The binder covers a patch of loops, strand and helix on the dinitrogenase iron-molybdenum cofactor biosynthesis protein from Methanoplanus. The loops are rich in glycines and charged side chains, while the strand beside them offers valine and leucine. The binder is an antibody Fv, with a heavy chain (HC) and a light chain (LC).

Target sequence: MKVAVTSKGEDKDSVFEGRFGRTPYFLIFDTESDECKAVKNPYSEEASGVGPRAAQLLVDNSINKVITGNVGGNAASALQMAGIEVVLDRDGGSAGEVYNRNKA

Starting design: VH: QVQLQQSGTELKKPGASVKISCKATGYDFTRRYMEWIKQRPGHGLEWIGEINLYDGDTNYNENFKGKATFTANTSSNTVYMQLSSLTSEDSAVYYCARPLRHGNGMYWGQGTLVTVSA VL: DIVMTQSQKFMSTSVGDRVSVTCKASQNNINNLAWYQEKPGQSPKTLIYSASKRFSGVPDRFTGSASGTDFTLTITNVQSEDLAEYFCQQANDSTSTFGGGTKLEIK

Numbering runs sequentially along each chain, and residues without an HC or LC prefix belong to the target. Every structure and every effect on binding here comes from computation, not experiment. Each candidate is built on the running best and compared with it, and its mutations carry forward only if it does better.

## Two glutamates

Do HC Y to E at position 54 and LC N to E at position 92 compromise recognition of the target? Yes, predicted recognition is badly compromised.

HC Y54, in CDR-H2, lies against V15, G93 and S94, while LC N92, in CDR-L3, skims the loop from N70 to G72. The candidate cannot be placed reliably on the target, so there are no new contacts to explain the loss.

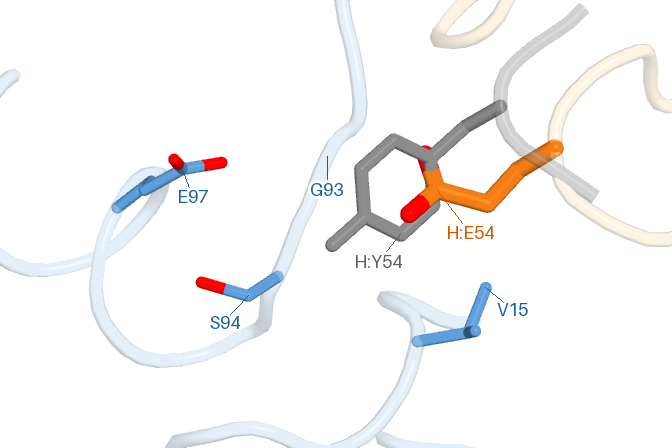
HC Y to E at position 54 near V15, G93, S94 and E97, with the old side chain gray, the new one orange and target residues blue. Only one of the repeated predictions is pictured each time, with dashes for its possible hydrogen bonds; the description keeps to bonds found in a majority of the models.

## Arginine, tryptophan and threonine

What verdict would you give HC Y to R at position 54, HC L to W at position 100 and LC N to T at position 28? Unfavourable; predicted binding goes far down.

HC R54 still meets V15 and G93 and adds a salt bridge to E97, while HC W100 only grazes R90, as the leucine does. However, LC T28 loses the hydrogen bond to Q80, and LC I30 leaves A76, Q80 and V86. Those losses may outweigh the new contacts.

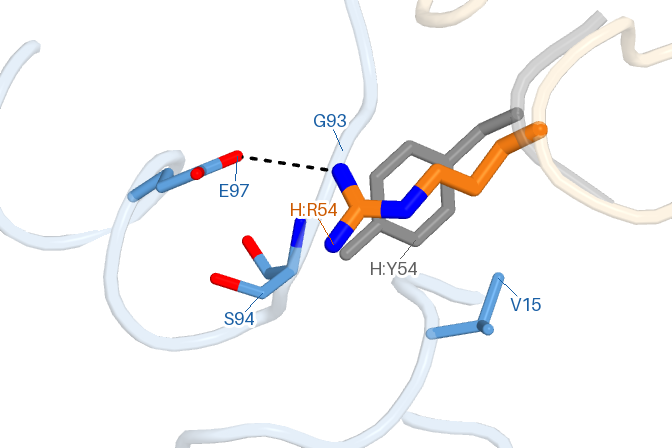
HC Y to R at position 54, with V15, G93, S94 and E97.

## Two glycines

What consequence do HC H to G at position 102 and LC N to G at position 32 have for binding? It is predicted to become much weaker.

HC H102, in CDR-H3, has little contact to lose. LC N32, in CDR-L1, rests on L88, and glycine gives that up. Hydrogen bonds from LC N28 and LC N29 also vanish, suggesting a looser loop.

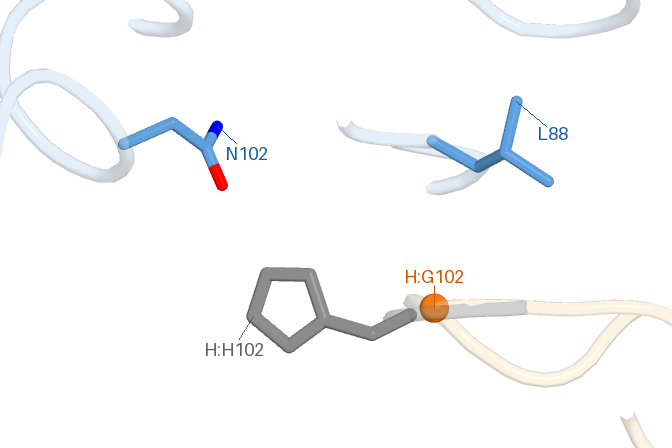
HC H to G at position 102, with L88 and N102.

## Lysine and alanine

Do HC R to K at position 31 and HC Y to A at position 54 weaken binding? No, they are predicted to strengthen it, and both enter the running best.

HC K31, in CDR-H1, preserves the arginine's salt bridge to E97 and settles against G93, making a hydrogen bond between the backbones. HC A54 only brushes V15. Removing the tyrosine ring may free room at G93, although neither mutation is tested alone.

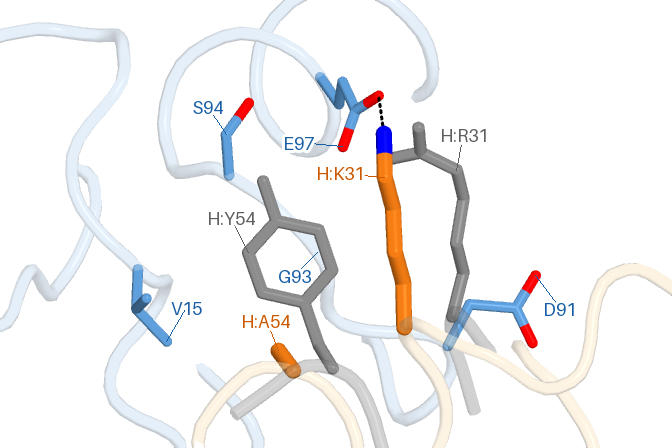
HC R to K at position 31 and HC Y to A at position 54, with V15, G93 and E97.

## Isoleucine and histidine

Is the interaction likely to be reinforced by HC A to I at position 54 and HC R to H at position 101? No, it is predicted to be severely undermined.

In CDR-H3, HC H101 still engages R90 and D91 but loses the arginine's salt bridge to D89 and its hydrogen bonds to target R101 and N102. HC I54 now lies against G93, and HC K31 loses its backbone bond there. Shorter reach at one site and crowding at the other could both contribute.

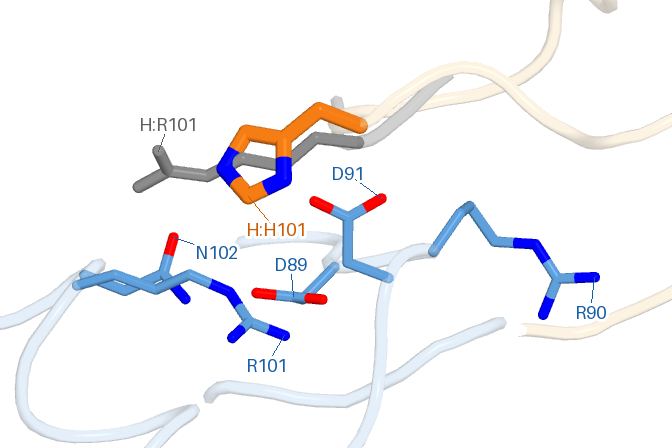
HC R to H at position 101, with target D89, R90, D91, R101 and N102.

## A longer amide

Does LC N to Q at position 31 compromise recognition? Yes, modelled recognition suffers greatly.

The asparagine has no stable contact, whereas glutamine, one carbon longer, hydrogen bonds to the backbone of V86. Elsewhere, though, HC Y33 shifts from R90 to G92, and HC R32 and LC Q27 lose their bonds to the target backbone. The added bond seems to come at a cost across the interface.

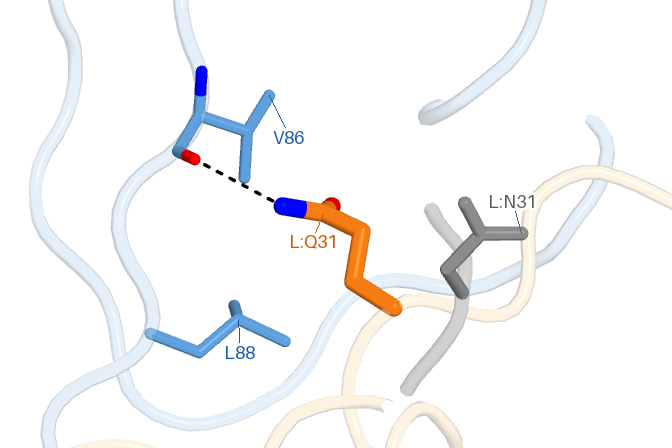
LC N to Q at position 31, with V86 and L88.

## A phenylalanine in CDR-H1

What verdict would you give HC F to I at position 29? Favourable; predicted binding goes up, and the mutation joins the running best.

Neither side chain makes lasting contact with the target. Yet HC A54 now nestles against V15, and LC N28 regains its hydrogen bond to Q80. The effect is presumably indirect, perhaps through how this hydrophobic residue supports its loop.

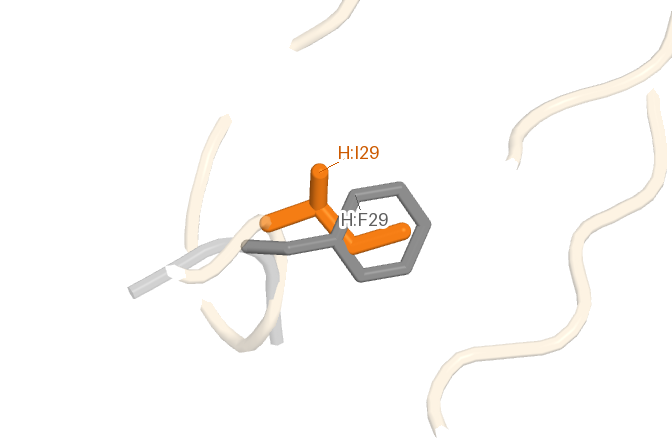
HC F to I at position 29, with no target residue near enough to show.

## Three light-chain positions

What follows for binding from LC N to Y at position 32, LC K to R at position 53 and LC N to H at position 92? It becomes much weaker in the prediction.

LC Y32 reaches V71 as well as L88, LC H92 leans on G72, and LC position 53 stays out of contact. Meanwhile HC Y33 leaves R90, LC N28 releases Q80 and LC I30 leaves A76. The larger rings may make their contacts by displacing others.

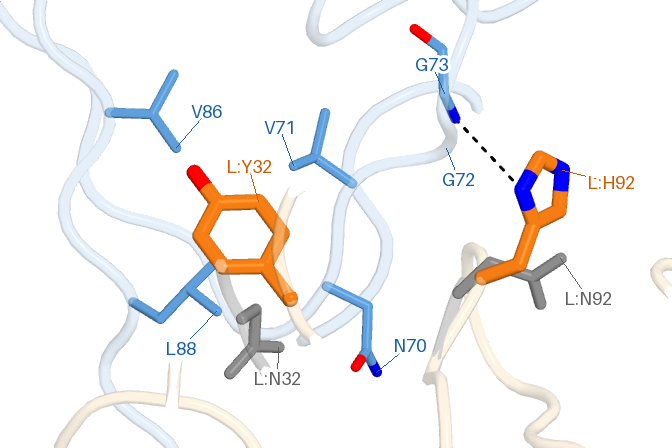
LC N to H at position 92 and LC N to Y at position 32, with V71, G72 and L88.

## Glutamine with HC I29 in place

Is the interaction now likely to be reinforced by LC N to Q at position 31? No, it is predicted to be undermined.

Glutamine again finds the V86 backbone, which the asparagine does not reach. Although other hydrogen bonds form, HC R101 loses those to target R101 and N102, and LC N28 loses Q80. The exchange appears to be a poor one.

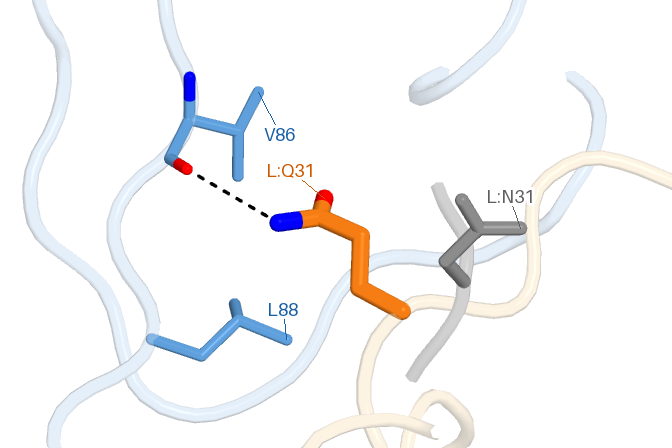
LC N to Q at position 31, beside V86 and L88.

## Around target R90

Do HC E to R at position 50 and HC P to S at position 99 reinforce the interaction? No, they are expected to undermine it severely.

In the running best, HC E50 forms a salt bridge with R90 and HC P99 presses against the same residue. The candidate yields no trustworthy complex, but replacing an arginine's acidic partner with another positive charge plausibly causes repulsion.

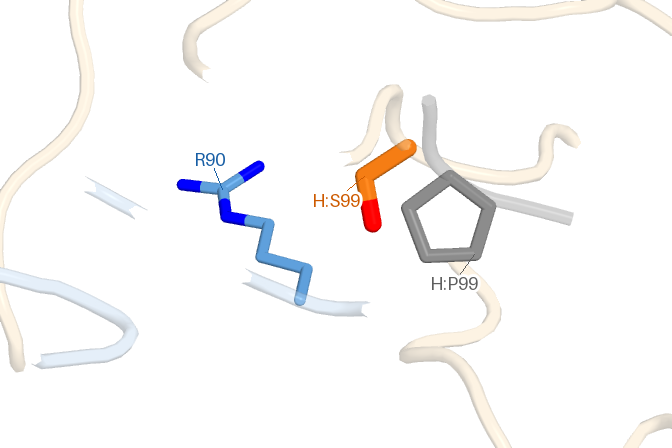
HC P to S at position 99, with R90.

## Valine and serine

Do LC I to V at position 30 and LC D to S at position 93 compromise recognition? Yes, predicted recognition is compromised.

LC I30 fits against A76, Q80 and V86, contacts that valine fails to hold. LC S93 likewise gives up the aspartate's packing against R19 and N70, and the bond from LC N28 to Q80 goes too. Both replacements may simply be too short.

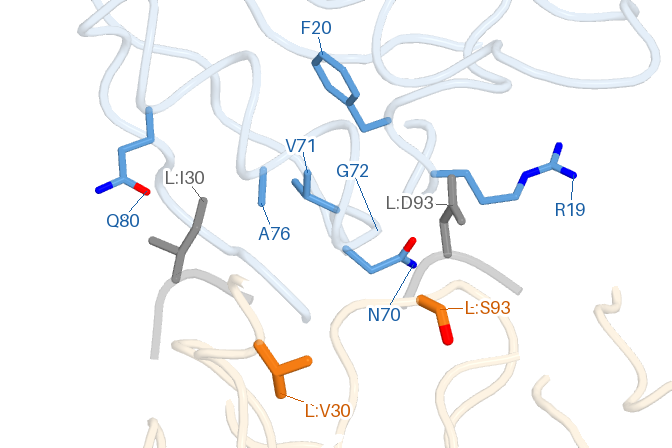
LC D to S at position 93 and LC I to V at position 30, with R19, N70, A76 and Q80.

## Rings for basic side chains

What verdict would you give HC K to H at position 31 and HC R to Y at position 101? Unfavourable; computed binding falls steeply.

Their backbone bonds to G93 and R90 survive. But HC H31 lacks the salt bridge to E97, which passes to HC R32, and HC Y101 loses the hydrogen bonds to target R101 and N102. Long, flexible, positive side chains seem better suited to these sites than rings.

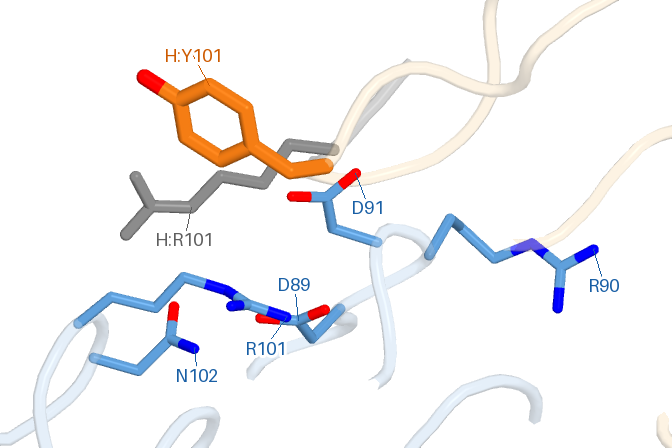
HC R to Y at position 101, with target R90, D91, R101 and N102.

## Two asparagines in CDR-L1

What consequence do LC N to T at position 28 and LC N to K at position 32 have? Predicted binding becomes much weaker.

LC N28 hydrogen bonds to Q80 and LC N32 sits against L88, linking this loop to both helix and strand. The candidate's position on the target is too uncertain to say what replaces those contacts.

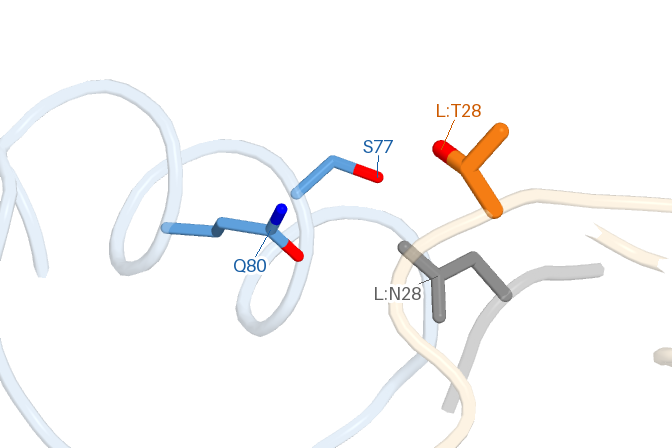
LC N to T at position 28, with S77 and Q80.

## A charge reversal in CDR-L3

Does LC D to R at position 93 weaken binding? Yes, the prediction is that it does, by a wide margin.

The aspartate lies against R19 and N70, whereas arginine moves to G72. HC R101 also loses its bond to N102. A long positive side chain may be unwelcome beside R19, and the earlier serine gives up the same packing.

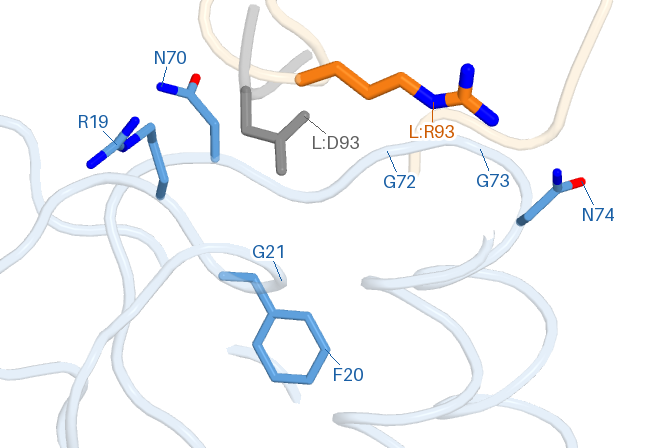
LC D to R at position 93, with R19, N70 and G72.

## Glycine, glutamine and leucine

Is the interaction likely to be reinforced by HC N to G at position 104, LC N to Q at position 31 and LC S to L at position 94? Yes, it is predicted to be reinforced, and all three enter the running best.

LC L94 lays a hydrophobic side chain against R19 and N70, where serine makes no lasting contact. HC position 104 stays off the target, but nearby HC H102 engages D89 and N102, and HC R101 trades hydrogen bonds for a salt bridge to D91. LC Q31 bonds to V86 again. Since glutamine alone does worse, the gain probably depends on one or both companions.

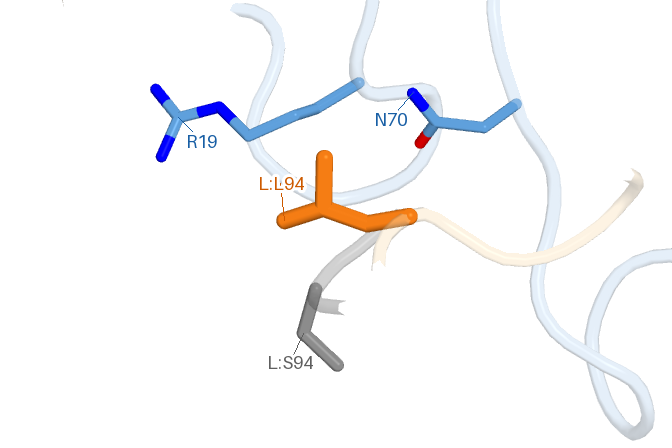
LC S to L at position 94, with R19 and N70.

## Lysine beside target L88

Does LC N to K at position 32, on its own, compromise recognition? Yes, predicted recognition is heavily compromised.

Lysine retains the contact with L88 and adds a hydrogen bond to the G69 backbone. It also brings a positive charge close to R90, which may cost more than the bond returns.

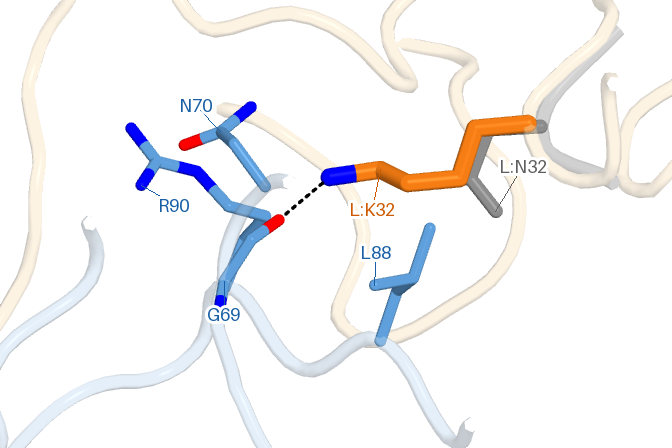
LC N to K at position 32, with G69, L88 and R90.

## A tyrosine in CDR-H1

What verdict would you give HC Y to K at position 33? Unfavourable; modelled binding goes down.

The tyrosine rests against R90, and aromatic rings are good partners for arginine. Lysine makes only glancing contact, perhaps because it offers a like charge and no flat face. HC K31 also loses its salt bridge to E97.

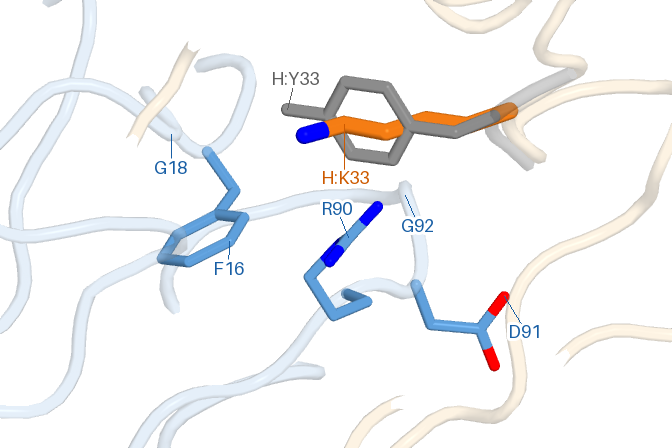
HC Y to K at position 33, with G18, R90 and D91.

## Asparagine and glycine

What consequence do HC K to N at position 31 and HC P to G at position 99 have for binding? It is predicted to become far weaker.

HC N31 keeps the backbone bond to G93 but cedes the E97 salt bridge to HC R32. HC G99 loses the proline's close fit against R90, and HC Y33 slips off that residue too. Lost charge and a more flexible CDR-H3 could both matter.

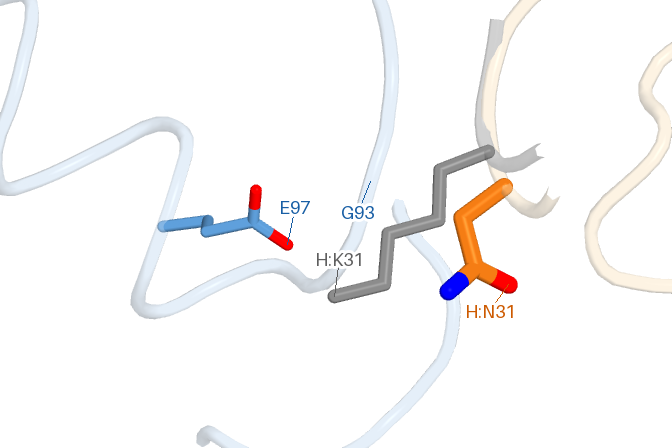
HC K to N at position 31, with G93 and E97.

## What this target wants

The best design overall is predicted to bind far better than the start, and its interface is modelled with confidence. It carries HC I29, HC K31, HC A54, HC G104, LC Q31 and LC L94.

Its sequence: VH: QVQLQQSGTELKKPGASVKISCKATGYDITKRYMEWIKQRPGHGLEWIGEINLADGDTNYNENFKGKATFTANTSSNTVYMQLSSLTSEDSAVYYCARPLRHGGGMYWGQGTLVTVSA VL: DIVMTQSQKFMSTSVGDRVSVTCKASQNNIQNLAWYQEKPGQSPKTLIYSASKRFSGVPDRFTGSASGTDFTLTITNVQSEDLAEYFCQQANDLTSTFGGGTKLEIK

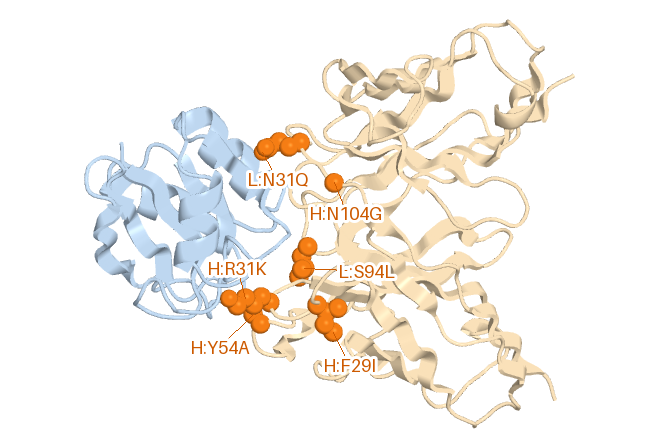
The whole final complex, with the target pale blue, the binder pale orange and side chains that differ from the start as orange spheres.

The predictions favour a pocket around R90, with acids at HC E35 and HC E50 and rings at HC Y33 and HC P99. They favour long basic side chains facing the target's acids: HC K31 at E97, and HC R98 and HC R101 at D91. The aspartates HC D55 and HC D57 pair with K8. Beside V15, small HC A54 fares best, though that position only changes alongside others.

On the light chain, the predictions favour a compact, neutral LC N32 against L88, aspartate retained at LC position 93, and a combination that puts hydrophobic LC L94 against R19 and N70. The amides LC Q27 and LC N29 supply hydrogen bonds to the helix.

They disfavour new positive charge beside R90 or R19, and stripping away the side chains that enclose R90. They also give little reason to chase an extra hydrogen bond for its own sake: LC Q31 reaches V86 every time, yet is favoured only in combination with other mutations.